A histidine on a helix of the Sphingomonadales tail assembly chaperone lay at the heart of this target site, with aliphatic and charged side chains nearby. A 69-residue minibinder met it with two helices. All structures and outcomes described here came from computation, not from measurement.

Target sequence: MDLDPQKVLLAAFPLDDVIAALDDWWAKEKEDAALPDDPPAQPDIMKPEVEIDSHRAVRALITLQEVVKIEIPESVIKEGGYDDFDEMKAHLVPQVKALFDKERDKQEKQHA

Starting binder, the first baseline: NKKKKKKMYKKYLRFIFKFLKRKTKKLKKAMKKSGKKNRRLIRRAFFKALRNFRKTRKELLEKIKELEQ

Predicted structure:
């Protein structure tokens, strides 16, 4: 709606901030979850134990919401969680961007 | 909007409780099918899930409390 290039840039998805926030979150999560002498190779009884279960992933959504300032539904989380952090990033970031862009477009329409 | 944010965090609370209930049910089934060694590993998996649930629940309740100030 507004063709001002600076206004468009201010509404752009903050990818660098999102990635930085997720990387910082994961660094802290790894420290908190570390157990001494935890066996590195556990037998696979059912399926490999996921590194990031749904409970941990919800905490990542809390962090993301603070960066992008939009509501992020829990339905973005992959059922069963994620095998590792790279999988979680690759899965969540595009969905959060889509939500951000949709909300930005909605806001522009309401203020048009 | 504080009201919308609070509602979202309450949805997150319902989600993590539902997930824990589902996980517990699956682990109980696995326990019945397993020998002694695997039962110890299953109990460990349950303990980790419960610890993660409690931590996430604590953070969500803190966020809700902050919105009520």
């Amino acid at each position: 709606m507004d063709l001002d290039p600076q206004k468009v840039l201010l509404a752009a998805f903050p990818l660098d901030d999102v990635i930085a926030a997720l990387d910082d979150w994961w660094a802290k999560e790894k420290e908190d979850a570390a157990l001494p002498d935890d066996p590195p190779a556990q037998p696979d009884i059912m399926k490999p134990e996921v590194e990031i279960d749904s409970h941990r992933a919800v905490r990542a959504l809390i962090t993301l919401q603070e960066v992008v300032k939009i509501e992020i539904p829990e339905s973005v989380i992959k059922e069963g969680g994620y095998d590792d952090f790279d999988e979680m990033k690759a899965h969540l970031v595009p969905q959060v961007k889509a939500l951000f862009d949709k909300e930005r477009d909605k806001q522009e329409k309401q203020h048009a | 909007n504080k009201k919308k944010k609070k509602k979202m965090y309450k949805k997150y609370l319902r989600f993590i409780f539902k997930f824990l209930k589902r996980k517990t049910k699956k682990l109980k089934k696995a326990m019945k099918k397993s020998g002694k060694k695997n039962r110890r590993l299953i109990r460990r998996a349950f303990f980790k899930a419960l610890r993660n649930f409690r931590k996430t629940r604590k953070e969500l309740l803190e966020k809700i409390k902050e919105l009520e100030q």

## Variant 1

Y12L+L27M+F53Y seemed to hurt predicted binding. In binder helix 1, Y12 had rested against target V58, L61, I62 and E74 and hydrogen-bonded to the target's I72 backbone. Leucine reached only target V58 and E74. The other substitutions altered little, so the smaller side chain at 12 was the likeliest cause.

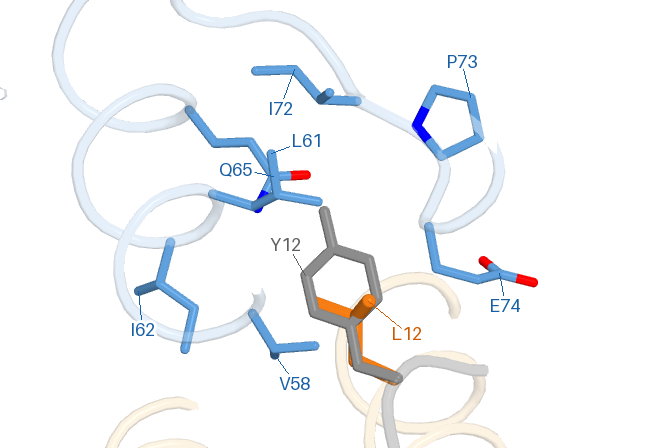
Y12L near target V58, L61, I62 and E74, with the old side chain gray, the new one orange and target residues blue. Throughout, dashed lines are the polar contacts of just the one model drawn; the text goes by what most predictions agree on, which may be fewer bonds.

## Variant 2

I16Q+N52T was predicted to underperform the baseline by a wide margin. Polar Q16 gave up isoleucine's contact with target V58. In binder helix 2, T52 traded hydrogen bonds with target D53 and R59 for one with target R56. Either loss could have been responsible.

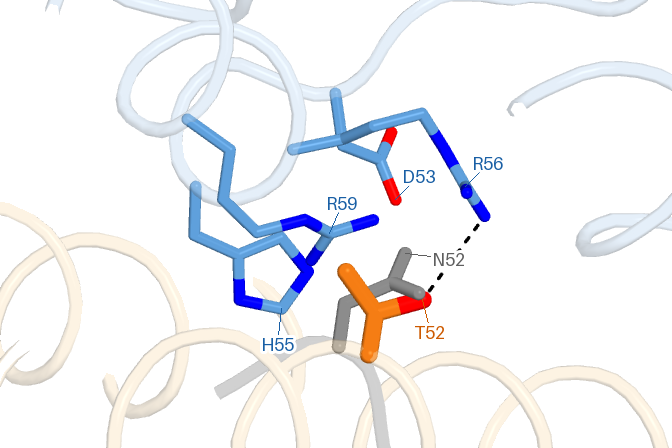
N52T beside target D53, H55, R56 and R59.

## Variant 3

For L20A+N52E, little effect on affinity was expected. Binder position 20 only grazed target H55, before and after. E52 formed a salt bridge with target R59 but approached the acidic target E29 and D53, and the binder's bridges to target D38 disappeared. Gains and losses may have cancelled.

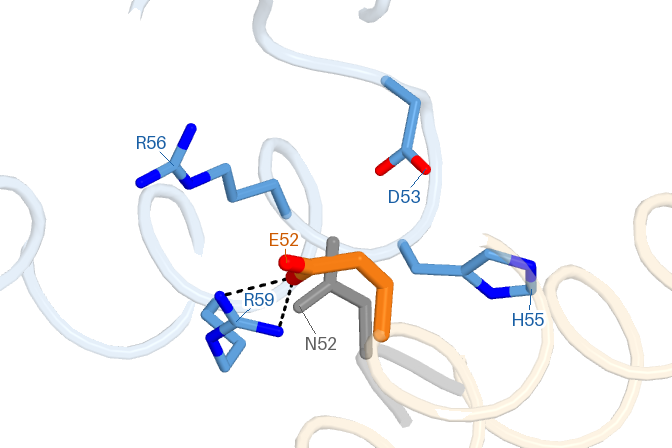
N52E among target D53, H55, R56 and R59.

## Variant 4

With L20K+R51M+F53I, recognition of the target was predicted to deteriorate. Binder positions 20 and 51 lost only faint contacts, and I53 still met target H55. The cost may have been indirect, since binder N52 lost its hydrogen bond to target D53 and binder T56 its packing against target H55.

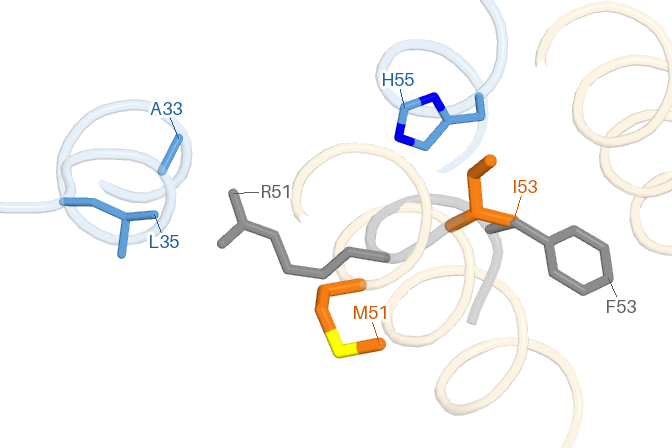
R51M+F53I near target A33, L35 and H55.

## Variant 5

After Y12Q+K48E, the modelled affinity was much lower. Like leucine, glutamine at binder position 12 failed to reach target L61, I62 and I72, again suggesting a need for a large ring. E48 exchanged a salt bridge with target D38 for contact with target L35.

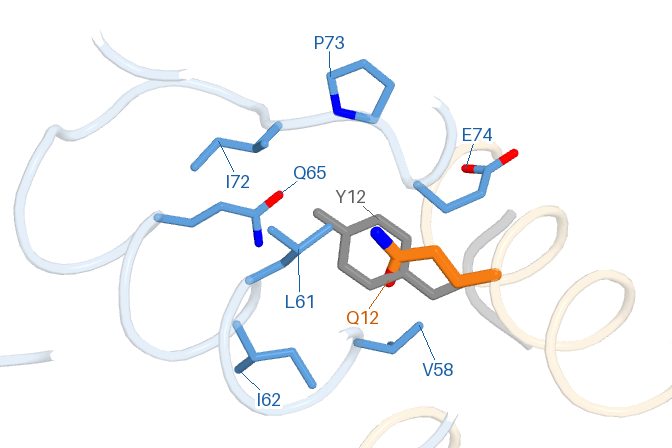
Y12Q facing target V58, L61, I62 and E74.

## Variant 6

R44M+E59S seemed not to matter for predicted binding. Binder positions 44 and 48 lost their salt bridges to target D38, and the short S59 scarcely reached target R59 and I62. These contacts apparently contributed little, as is common for charged side chains near solvent.

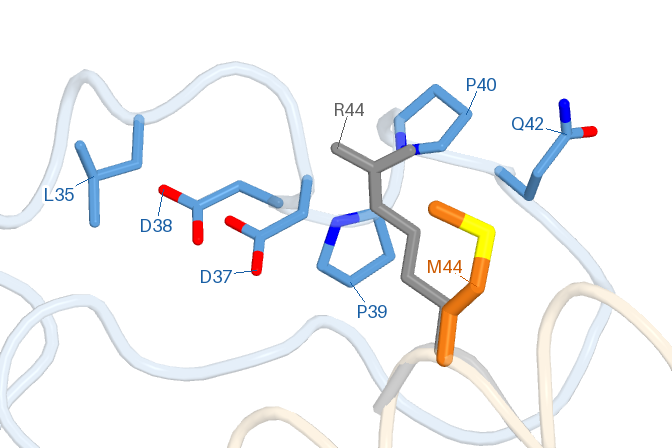
R44M beside target D38, P39 and P40.

## Variant 7

F15K+F53Y+L60F underperformed the baseline in the prediction. Binder F15 had covered target S54, V58 and E74, whereas lysine kept only the last. Y53 stayed against target H55 and F60 broadened its contacts, but binder N52 and T56 each lost some. Removing the ring at 15 or crowding helix 2 could explain the decline.

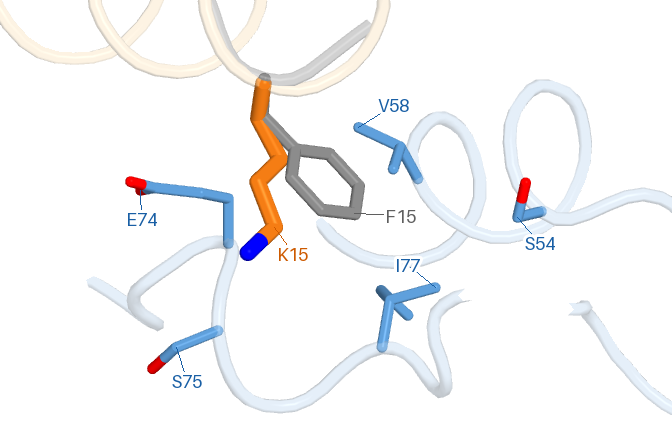
F15K near target S54, V58 and E74.

## Variant 8

The expected effect of F19Y+N52Q on affinity was beneficial, and this variant became the baseline. Q52, one methylene longer than asparagine, replaced a hydrogen bond to target D53 with an additional one to target R59. Binder Y19 remained against target S54 and H55. Glutamine's reach may have helped, although neither substitution was tested alone.

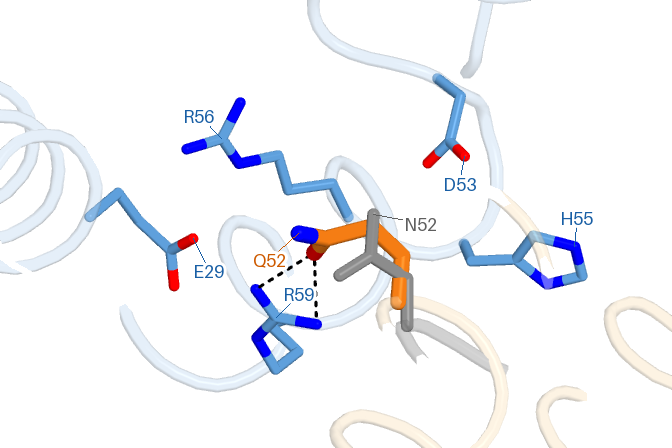
N52Q among target D53, H55, R56 and R59.

## Variant 9

With K5L+K11R+Y12F, recognition was predicted to improve, and all three substitutions were carried forward. Two marginal lysines in helix 1 gave way to steadier partners, as L5 settled against target Q65 and R11 formed a salt bridge with target E74. F12 kept tyrosine's packing without the hydrogen bond, suggesting that the ring mattered more than the hydroxyl.

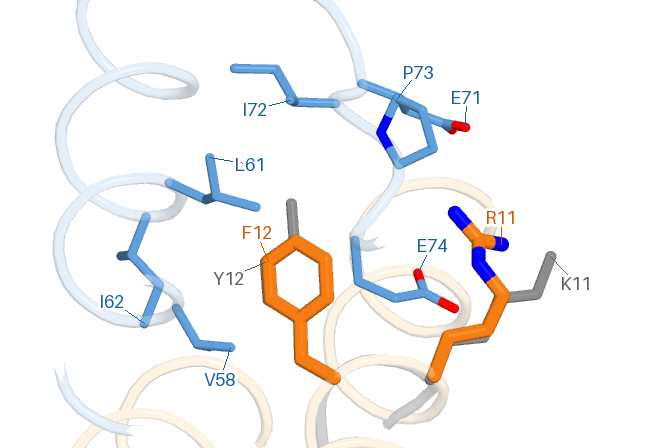
K11R+Y12F near target V58, L61, I62 and E74.

## Variant 10

After K48E+A49N, the computed affinity was higher, and the pair joined the baseline. Binder A49 had hardly reached target H55, whereas N49 hydrogen-bonded to it, with a backbone bond as well. E48 lost lysine's bridge to target D38, present again in the preceding baseline, and sat near the acidic target D32. N49 was therefore the more plausible source of the gain.

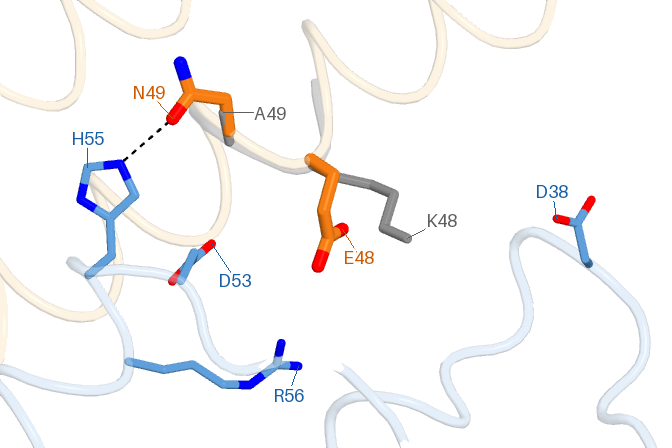
K48E+A49N near target D38, D53, H55 and R56.

## Variant 11

L20Y+E48D appeared to make no difference to predicted binding. Even tyrosine at binder position 20 only brushed target H55. D48 paired with target R56 but also approached target D53, so repulsion may have offset attraction.

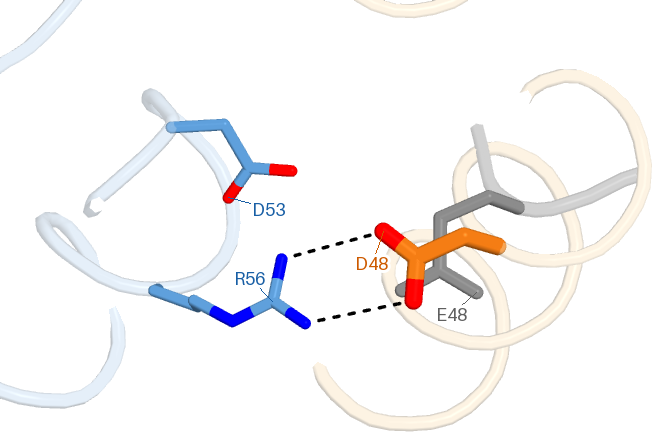
E48D beside target D53 and R56.

## Variant 12

F12V+T56Y was predicted to fall far short of the baseline. No reliable bound arrangement emerged, leaving only the old contacts as a guide. Valine removed the ring spanning target V58, L61, I62 and E74. Tyrosine may have been too bulky where binder T56 had nestled against target H55, V58 and R59, hydrogen-bonding to the histidine's backbone and the arginine.

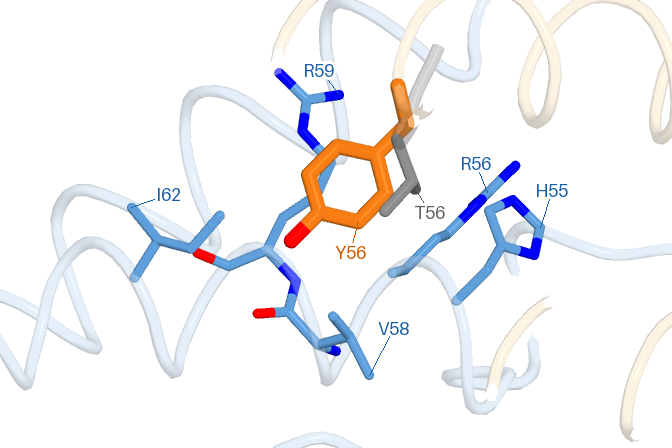
T56Y with target H55, V58, R59 and I62.

## Variant 13

No appreciable effect on affinity was expected from N1S+L20A. The binder's first residue made no lasting target contact in either form, and position 20 stayed at the fringe of target H55, consistent with its earlier tolerance of alanine.

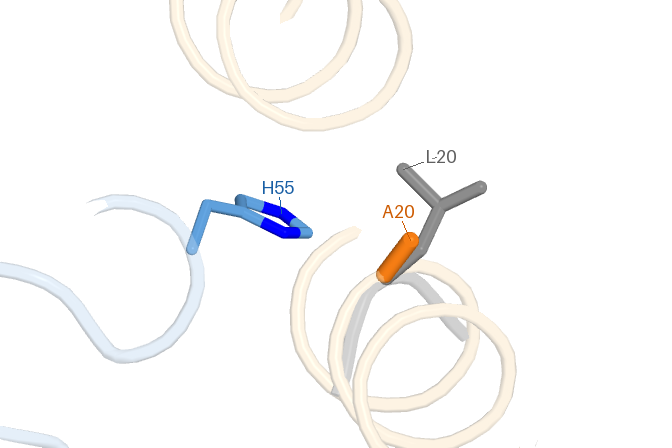
L20A near target H55.

## Variant 14

With R22I+R51Y, recognition was predicted to continue essentially unaltered. Binder position 22 lay off the interface. Y51 surrendered a salt bridge to target D32 and contact with target L35, but also removed a positive charge near target R56. That relief, and a new bridge from binder K23 to target E49, may have compensated.

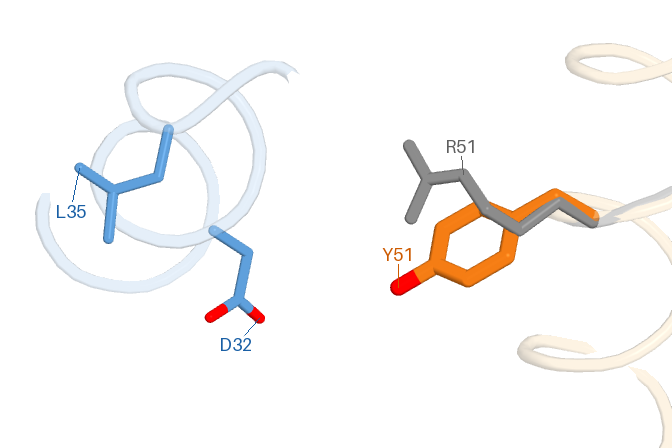
R51Y near target D32 and L35.

## Variant 15

After K4E+I16V, the modelled affinity was about the same. Binder E4 still lay against target E71 despite their like charges. V16 preserved contact with both target H55 and V58, unlike the earlier glutamine, so a smaller hydrophobic side chain apparently sufficed.

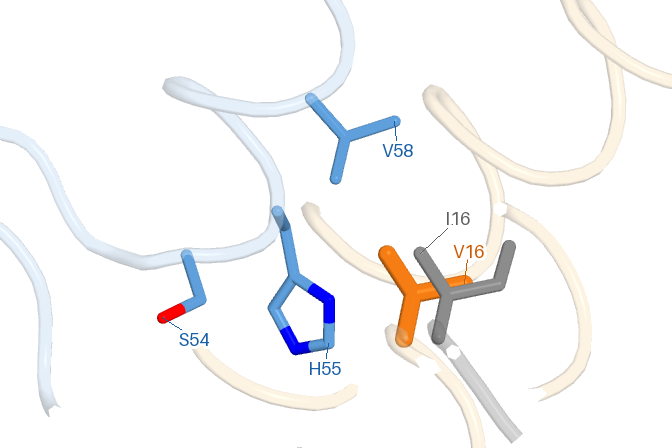
I16V beside target S54, H55 and V58.

## Variant 16

K29R+F53Y seemed neutral for predicted binding. Binder position 29 stayed clear of the target, and either ring at 53 leaned on target H55. This suggested that the other substitutions had caused the declines in variants 1 and 7.

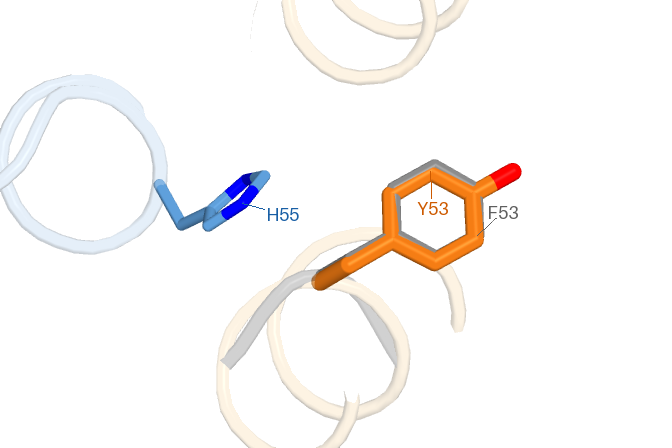
F53Y beside target H55.

## Variant 17

Y9R+K55L greatly underperformed the baseline in the prediction, and the binder could not be placed with confidence. Binder K55 had bridged to target D32 and lain along target R59, and leucine could not supply that charge pairing. Binder Y9 had only skimmed target I62 and Q65, but arginine added charge to an already basic helix. The contacts did not settle which mattered.

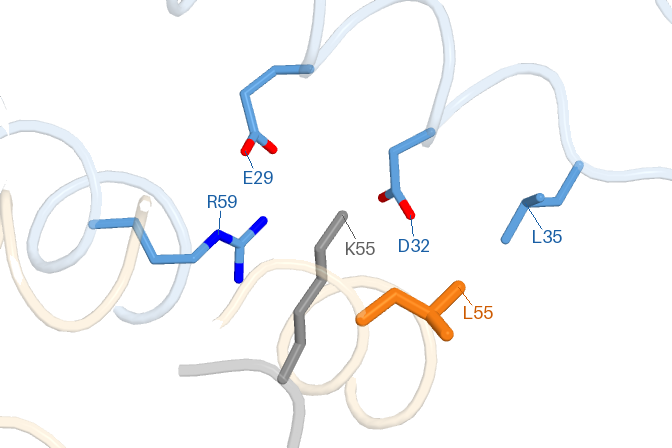
K55L laid onto the earlier design's pose, with target E29, D32, L35 and R59.

## Variant 18

The expected effect of E48K+R51K+Q52L on affinity was strongly detrimental. L52 lay against target H55, R56 and R59 but could not reproduce glutamine's hydrogen bonds to target D32 and R59. K51 also lost the bridge to target D32, K48 met target L35, and the binder shifted. Since losing that bridge had been tolerated in variant 14, Q52L was the leading suspect.

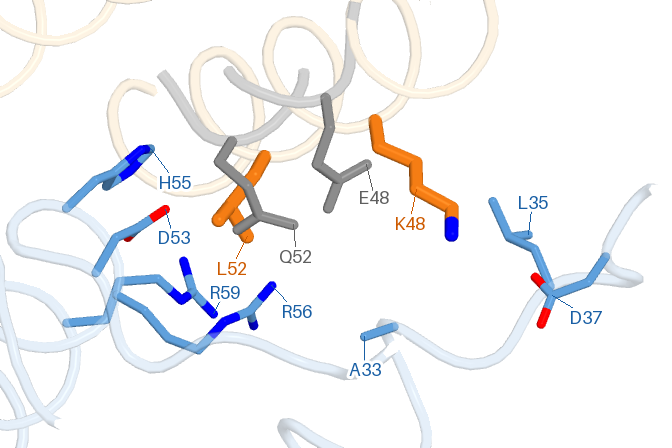
E48K+Q52L near target L35, H55, R56 and R59.

## What the predictions favored

The best design was variant 10, which carried K5L+K11R+Y12F+F19Y+K48E+A49N+N52Q. Its interface was modelled with confidence, and its predicted binding was far better than that of the starting binder.

Final sequence: NKKKLKKMYKRFLRFIFKYLKRKTKKLKKAMKKSGKKNRRLIRRAFFENLRQFRKTRKELLEKIKELEQ

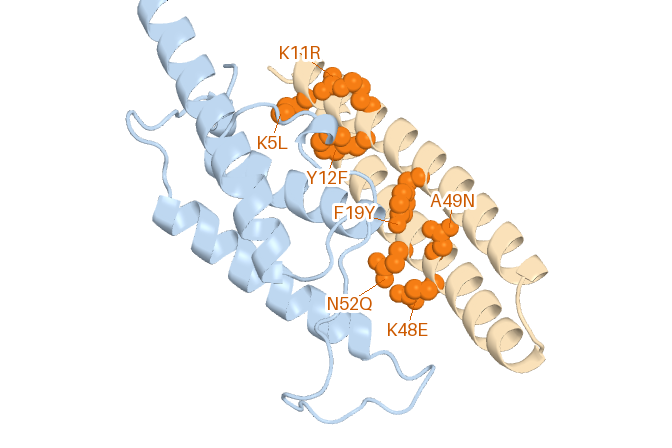
The final complex, with the target pale blue, the binder pale orange and side chains that differ from the start as orange spheres.

On binder helix 1, the predictions favored aromatic rings at 12 and 15 and a hydrophobic residue at 16, together covering target V58, L61 and I62. Leucine at 5, tyrosine at 19 and an arginine at 11 paired with target E74 accompanied gains, though none was isolated.

On binder helix 2, they favored hydrogen bonding to target H55, R59 and D32 through asparagine at 49, glutamine at 52 and a compact threonine at 56, with lysine kept at 55. Binder positions 1, 4, 22, 29, 44 and 59 tolerated the changes tried. The predictions argued against losing the rings at 12 or 15, and against glutamine at 16, leucine at 52 or 55, arginine at 9 and bulk at 56, each a caution inferred from combined substitutions.